A binding site that mixes charged side chains with greasy ones poses an awkward chemical problem: a partner must cover the nonpolar surface without leaving buried polar groups unsatisfied. Here that site spans helices, a strand and loops of an HTH lysR-type domain-containing protein from Kozakia baliensis, and the binder is an antibody Fv. All structures and binding outcomes below are computed, not measured.

The target sequence: MDTRRLAAFIKVVDVGSVTRAASLLHIAQPALSQQMVALEGEFRQKLLIRSPRGVSLTPAGRALYHHAHIMLRQEAEARRSVSQPGLVVSGEVCVGLAPSSSATSLALPLLRKVRVSGVRTYGTKKVH

The starting design: VH: QVQLVQSGAEVKKPGASVKVSCKASGYDFLISPMHWVRQAPGQGLEWIGKIFPDLGYTHFNQKFEDRATLTVDRSTSTVYMELSSLRSEDTAVYYCAKQEYTALYYWGQGTTVTVSS VL: DIQMTQSPSSLSASVGDRVTITCRTSGNIGNNLAWYQQKPGKAPKLLIYNVNSLADAVPSRFSGSGSGTDYTLTISSLQPEDFATYYCQHREGETFTFGGGTKVEIK

Backbone model:
């Protein structure tokens, strides 16, 4: 299981069409469809319900959808932390925020407010 | 906490355009599509369209396709809805809403747009 | 195109009543149906998604059911805070459509 395949899965669900999602991702539709089948094979569970009316999720698919969002959020956060070393570390901390479902966005705007003009270039601290 | 904060009320004349903003926080703005829904006084909910912020891809209710524009500013996590050639029947409260799964889970507070001569 | 009819358009009920609201479609919409509650001056709030899945923090007196062309929202014992307008909504492919609404009023 890789995060690119999870991102594709989320896109299929959110768009509501495998064909349209494939176009938006610049992937051939048979290839995207095969990636969805591969996910289903990995979990030994049907994840998608496909019909002429669109795409919806099985119970197992809803579970994967939820966790996929969490995993992709953490990947994006890790990439941001690495790209802005020395400052961003601030967030987790400091502020007691405990998003539950799909969400964590650090208080980077607050850290920018602490520094005058240009603070975002060096005003964030590493956290963790 | 997912939070959607919309711009303030607008008063416009027929034929003008209006641009309403929706600033998102508390989640990865790029992952989920943002929708716009309106409600005329005393009326039901009417879906306008959606935008995928990462790709800029939009899809609209056919009724609005020629007059509505959705755009995004990724640096501020903000979606904009612009409606042109306004008529009195465009008087409504306009909501942004974040899609989660196949439903609209989180909603902005609404923006009242009044179109009057 | 799939048409949706929500009924009744309004109803009067007392605290403690069992309330049932229906959403009927002209063709099968699968499991892409949701229910929303809206109080005057407020944004809608998701109650039920995927026909019968309860959204976070929604009281268990709310339930959804149905399949094919007939779907229901049930409030098992109406509470004072439940007087509101209720909307069904489906997704067909990329397009979202709302029902006409049902206003639940205090008797």
């Amino acid at each position: 299981m890789d995060t690119r395949r999870l991102a594709a899965f989320i896109k299929v669900v959110d768009v509501g069409s495998v064909t349209r999602a494939a176009s938006l991702l610049h992937i051939a539709q048979p290839a995207l469809s095969q990636q969805m089948v591969a996910l289903e094979g990995e979990f030994r569970q049907k994840l998608l319900i496909r019909s002429p009316r669109g795409v919806s999720l099985t119970p197992a698919g809803r579970a994967l959808y939820h966790h996929a969002h969490i995993m992709l959020r953490q990947e994006a956060e890790a990439r941001r932390s690495v790209s802005q070393p020395g400052l961003v570390v601030s967030g987790e901390v400091c502020v007691g925020l405990a998003p539950s479902s799909s969400a964590t966005s650090l208080a980077l705007p607050l850290l920018r407010k602490v520094r005058v003009s240009g603070v975002r270039t060096y005003g964030t601290k590493k956290v963790h | 906490q997912v939070q959607l904060v919309q711009s303030g009320a607008e008063v416009k004349k027929p034929g003008a355009s209006v641009k309403v903003s929706c600033k998102a926080s508390g989640y990865d703005f790029l992952i989920s599509p943002m929708h716009w829904v309106r409600q005329a006084p005393g009326q039901g909910l009417e879906w306008i369209g959606k935008i995928f912020p990462d790709l800029g891809y939009t899809h609209f209710n056919q009724k609005f396709e020629d007059r509505a524009t959705l755009t995004v500013d990724r640096s501020t996590s903000t979606v904009y809805m612009e409606l042109s050639s306004l008529r009195s029947e465009d008087t409504a409260v306009y909501y942004c809403a974040k899609q989660e799964y196949t439903a609209l889970y989180y909603w902005g507070q609404g923006t009242t747009v009044t179109v009057s001569s | 195109d799939i048409q949706m009819t929500q009924s009744p358009s309004s109803l009067s009920a007392s605290v403690g009543d069992r309330v049932t609201i229906t959403c009927r479609t002209s063709g099968n919409i699968g499991n892409n149906l949701a229910w929303y509650q809206q109080k005057p001056g407020k944004a809608p709030k998701l109650l039920i998604y995927n026909v019968n899945s309860l959204a976070d923090a929604v009281p268990s007196r709310f339930s959804g059911s149905g399949s094919g062309t007939d779907y229901t929202l049930t409030i098992s014992s109406l509470q004072p805070e439940d007087f509101a307008t209720y909307y069904c909504q489906h997704r067909e492919g990329e397009t979202f459509t709302f029902g006409g609404g049902t206003k639940v009023e205090i008797k």

Residues are numbered sequentially along each chain, not by an antibody convention. Binder residues are marked heavy-chain or light-chain, and the rest are the target's.

Heavy-chain Phe52 packs against Lys11, Asp14 and Val15. Where does the F52H mutant stand against the starting design? Ahead in predicted binding, so it becomes the working design. The pose shifts, and histidine hydrogen-bonds to Lys11 while still resting on Asp14 and Val15. A smaller, polar ring may suit these charged surroundings.

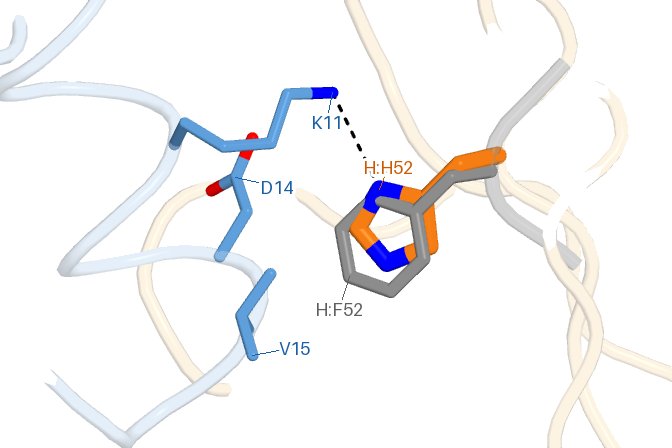
Heavy-chain F52H beside Lys11, Asp14 and Val15, with the old side chain gray, the new one orange and target residues blue. Only one of the repeated predictions is pictured each time, with dashes for its possible hydrogen bonds; the description keeps to bonds found in a majority of the models.

Heavy-chain Ser32 only grazes His69. What is the net effect of S32T? A large predicted loss, and the change is dropped. Threonine also just grazes His69, though the pose shifts. The contacts do not explain the loss.

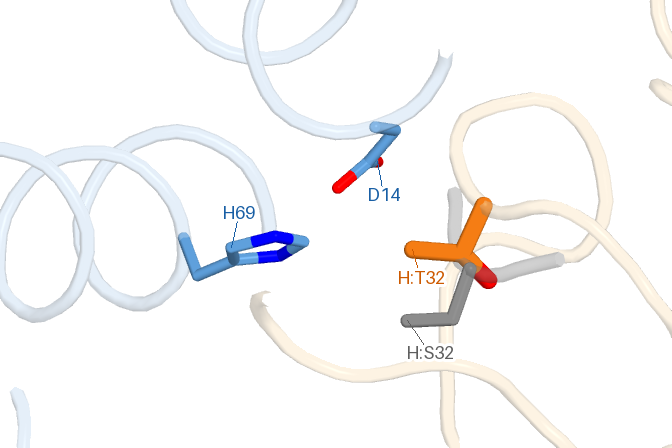
Heavy-chain S32T near Asp14 and His69.

Heavy-chain His52 meets Lys11, Asp14 and Val15, while light-chain Ser53 brushes Arg62. Does pairing heavy-chain H52S with light-chain S53D hurt or help? It is predicted to hurt badly, and neither is kept. The mutant has no reliable pose, so its contacts cannot be read, and neither change can be blamed alone.

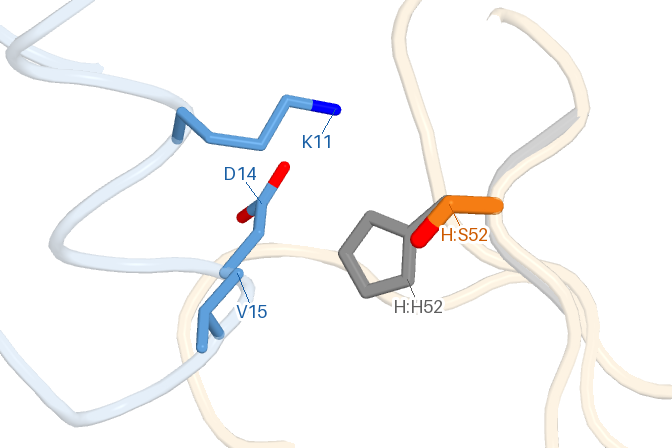
Heavy-chain H52S, laid onto the earlier pose, with Lys11, Asp14 and Val15.

Heavy-chain Asp28 and Glu100 lie at the fringes of Arg73 and Tyr65, respectively. Would you expect D28F with E100Y to help engage the target? Yes, the predicted gain is large, and both enter the working design. In a shifted pose, the phenylalanine covers Leu72, Arg73 and Ala76, and the tyrosine packs against Tyr65 and His128. The heavy-chain Gly26 backbone also hydrogen-bonds to Arg73, and heavy-chain Ile31 reaches Ile10. The rings probably bury surface that the acids left open, though this mutant cannot divide the credit.

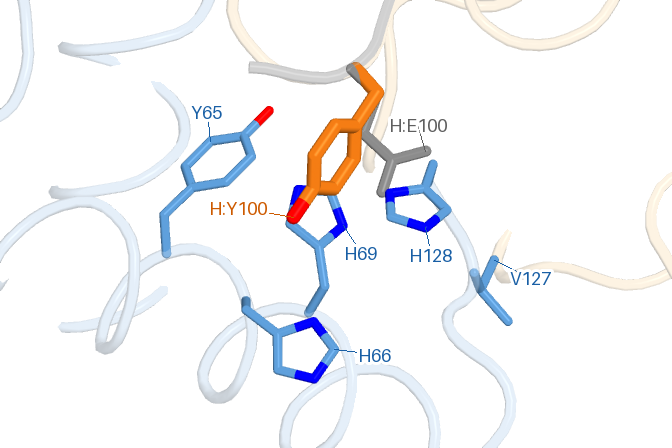
Heavy-chain E100Y among Tyr65, His66, His69 and His128.

Heavy-chain Tyr100 now lies against Tyr65 and His128. How is binding affected by Y100S? Very negatively in the prediction, so tyrosine stays. The binder adopts a different pose, with serine touching Tyr65 but not His128. It is probably too short to span them.

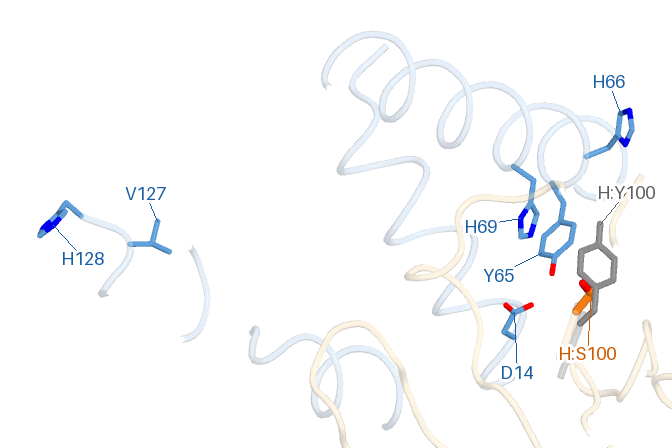
Heavy-chain Y100S with Tyr65, His66, His69 and His128.

Heavy-chain Ile31 nestles against Ile10, His69 and Leu72. Does I31L undermine what the working design does well? No, it improves predicted binding and is carried forward. Leucine keeps the same neighbors, and heavy-chain Lys50 gains a hydrogen bond to the Val15 backbone. A side chain without a branch next to the backbone may settle more easily on this largely nonpolar patch.

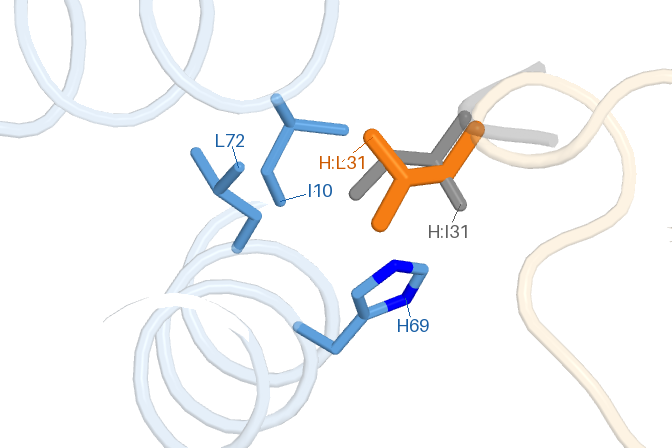
Heavy-chain I31L against Ile10, His69 and Leu72.

Heavy-chain Phe28 covers Leu72, Arg73 and Ala76, and heavy-chain Tyr105 packs against and hydrogen-bonds to His128. Where does a mutant with F28T and Y105A stand? About level in predicted binding, so the working design is unchanged. Threonine merely skims Arg73, alanine makes no lasting contact, and light-chain Ile2 leaves Arg53. Neither ring seems essential, although the two effects could offset each other.

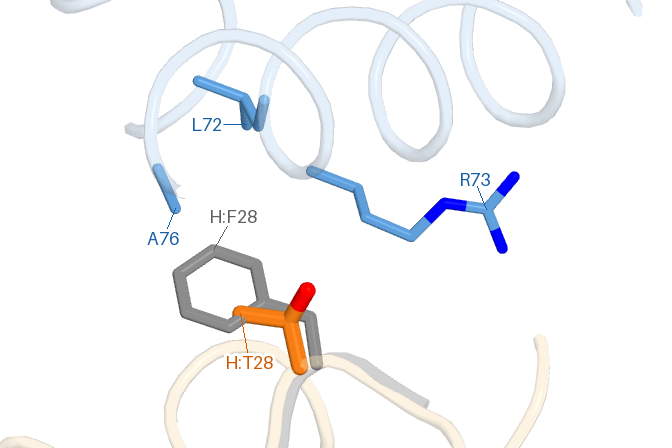
Heavy-chain F28T beside Leu72, Arg73 and Ala76.

Return to heavy-chain Tyr100, packed on Tyr65 and His128. What is the net effect of Y100W? Essentially none is predicted, and tyrosine remains. Tryptophan keeps both partners, reaches His66 and His69, and hydrogen-bonds to His128. Either ring apparently fills the space well enough, and more contacts need not mean a better design.

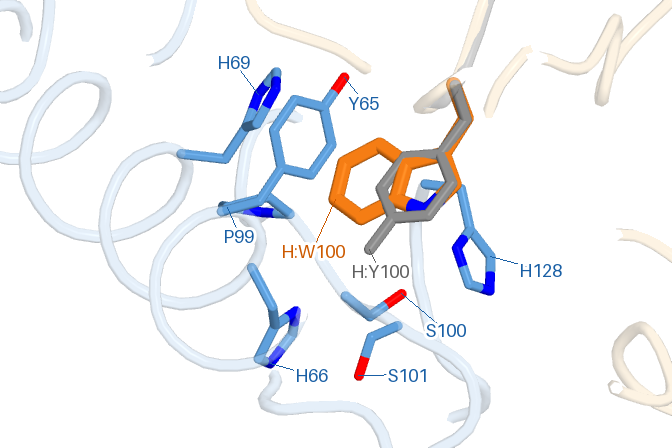
Heavy-chain Y100W among Tyr65, His66, His69 and His128.

Does Y100Q, replacing that same heavy-chain ring on Tyr65 and His128, hurt or help? It hurts predicted binding greatly and is set aside. Glutamine hardly reaches Tyr65, and the pose shifts. Heavy-chain Tyr101 loses Val13 and its hydrogen bond to the Leu57 backbone, while the light chain gains backbone hydrogen bonds at Val55 and Leu57. In this setting, the ring may help hold its neighbor in place.

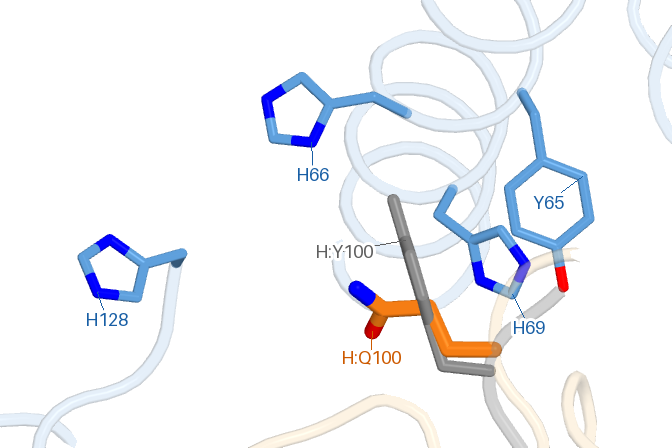
Heavy-chain Y100Q near Tyr65, His66, His69 and His128.

Heavy-chain Leu31 rests on Ile10, His69 and Leu72. Would you expect L31M to help? Modelled binding seems unaffected, so leucine stays. Methionine meets the same residues, though the light-chain Asn28 backbone loses its hydrogen bond to Arg53. Like leucine, it is greasy and has no branch next to the backbone, which may be what matters.

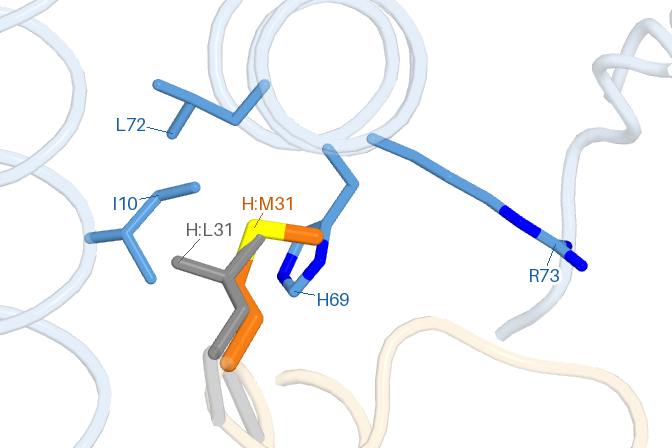
Heavy-chain L31M with Ile10, His69, Leu72 and Arg73.

In the working design, heavy-chain His52 packs on Asp14 and Val15, and heavy-chain Tyr100 on Tyr65 and His128. How is binding affected by H52L together with Y100Q? Hardly at all in the prediction, and the pair is not adopted. The pose shifts, both new side chains touch the target only lightly, and heavy-chain Tyr101 again loses Val13 and its Leu57 hydrogen bond. Heavy-chain Lys50 now bonds to the Asp14 backbone, and light-chain Asn32 engages Val55 and Ser56. Since Y100Q alone fares far worse, leucine appears to compensate, perhaps by allowing another seating.

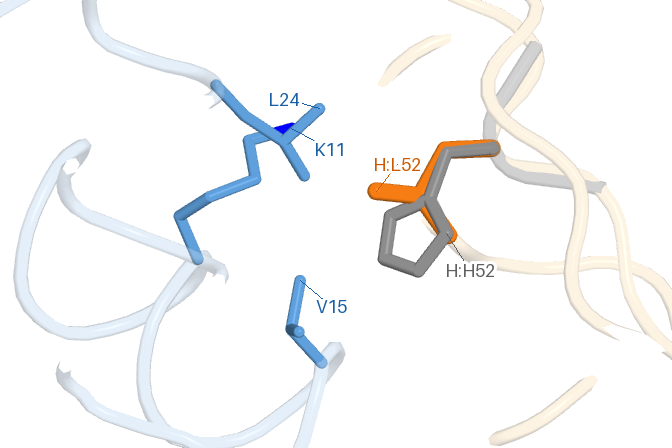
Heavy-chain H52L, with the old binder laid onto the new pose, near Lys11, Val15 and Leu24.

Heavy-chain Pro33 leans on Asp14. Does P33F undermine the working design? No, it keeps pace in predicted binding, and proline is retained. Phenylalanine covers Asp14 and Val15, and heavy-chain Leu55 reaches Lys11. However, heavy-chain His52 loses its packing and heavy-chain Lys50 its Val15 hydrogen bond, so the ring seems to trade one set of contacts for another.

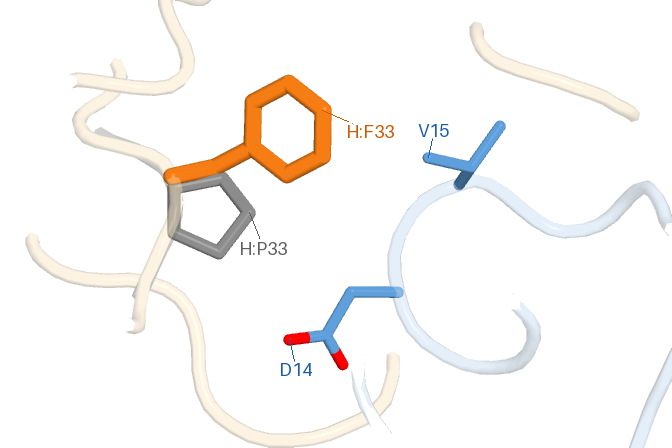
Heavy-chain P33F beside Asp14 and Val15.

Light-chain Arg91 hydrogen-bonds to the backbones of Val13, Asp14 and Val55. Where does the R91G mutant stand? Far behind in predicted binding, so arginine stays. Glycine holds no steady contact, the pose shifts, and heavy-chain Lys50, Tyr57 and Gln99 lose their hydrogen bonds to Val15, Arg20 and Asp14, respectively. Arginine's long reach and multiple donors probably anchor this wider network.

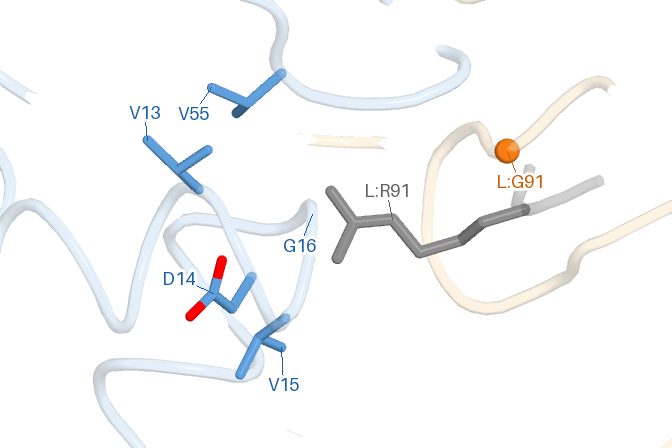
Light-chain R91G with Val13, Asp14, Val15, Gly16 and Val55.

Heavy-chain Phe28 lies on Leu72, Arg73 and Ala76, and heavy-chain His52 on Asp14 and Val15. What is the net effect of F28N with H52F? A large predicted loss, and both are discarded. The binder sits differently, with neither new residue in stable contact. Phenylalanine has already trailed histidine at heavy-chain position 52, but the blame here cannot be apportioned.

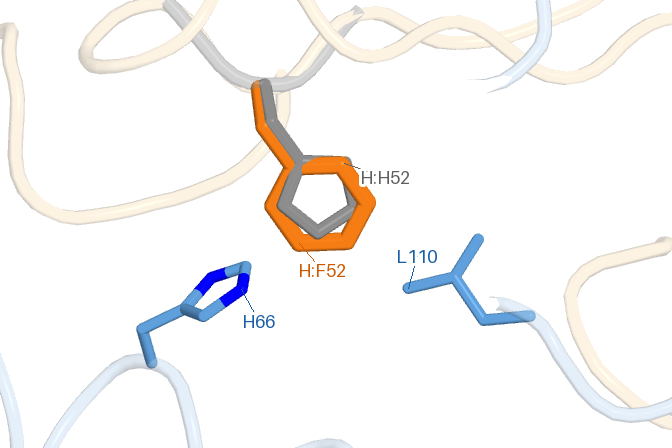
Heavy-chain H52F, with the old binder laid onto the new pose, shown with His66 and Leu110.

The best design overall carries heavy-chain D28F, I31L, F52H and E100Y. It is predicted to bind far better than the start, with a confidently modelled interface.

Its sequence: VH: QVQLVQSGAEVKKPGASVKVSCKASGYFFLLSPMHWVRQAPGQGLEWIGKIHPDLGYTHFNQKFEDRATLTVDRSTSTVYMELSSLRSEDTAVYYCAKQYYTALYYWGQGTTVTVSS VL: DIQMTQSPSSLSASVGDRVTITCRTSGNIGNNLAWYQQKPGKAPKLLIYNVNSLADAVPSRFSGSGSGTDYTLTISSLQPEDFATYYCQHREGETFTFGGGTKVEIK

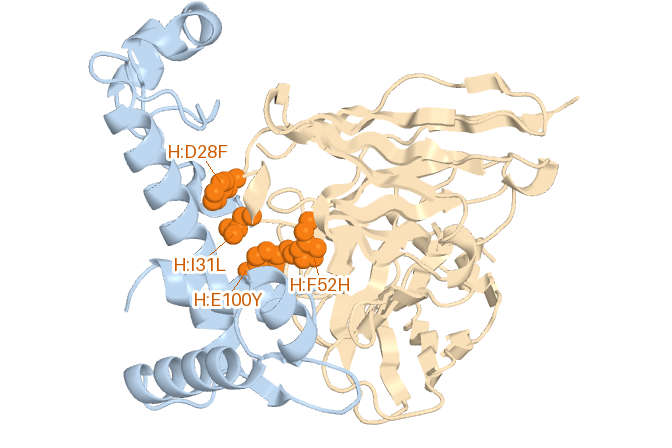
The whole final complex, with the target pale blue, the binder pale orange and the side chains that differ from the start as orange spheres.

The predictions favor an arginine at light-chain position 91 to hydrogen-bond to the target backbone, and tyrosine or tryptophan at heavy-chain position 100 against Tyr65 and His128. On the heavy chain they also prefer leucine or methionine to isoleucine at 31, facing Ile10, His69 and Leu72, and histidine to phenylalanine at 52, beside Asp14 and Val15. Heavy-chain Phe28 covers nearby helix surface but appears less critical. Heavy-chain Tyr101 packing and the salt bridges from heavy-chain Asp54 to Lys11 and light-chain Glu94 to Arg20 appear in both the starting and final models, though no change tests them.

The predictions argue against stripping away light-chain Arg91, placing threonine at heavy-chain 32, or putting serine or glutamine at heavy-chain 100 on its own, although leucine at heavy-chain 52 offsets the glutamine. They give no clear reward for extra bulk at heavy-chain 33, or beyond tyrosine at heavy-chain 100.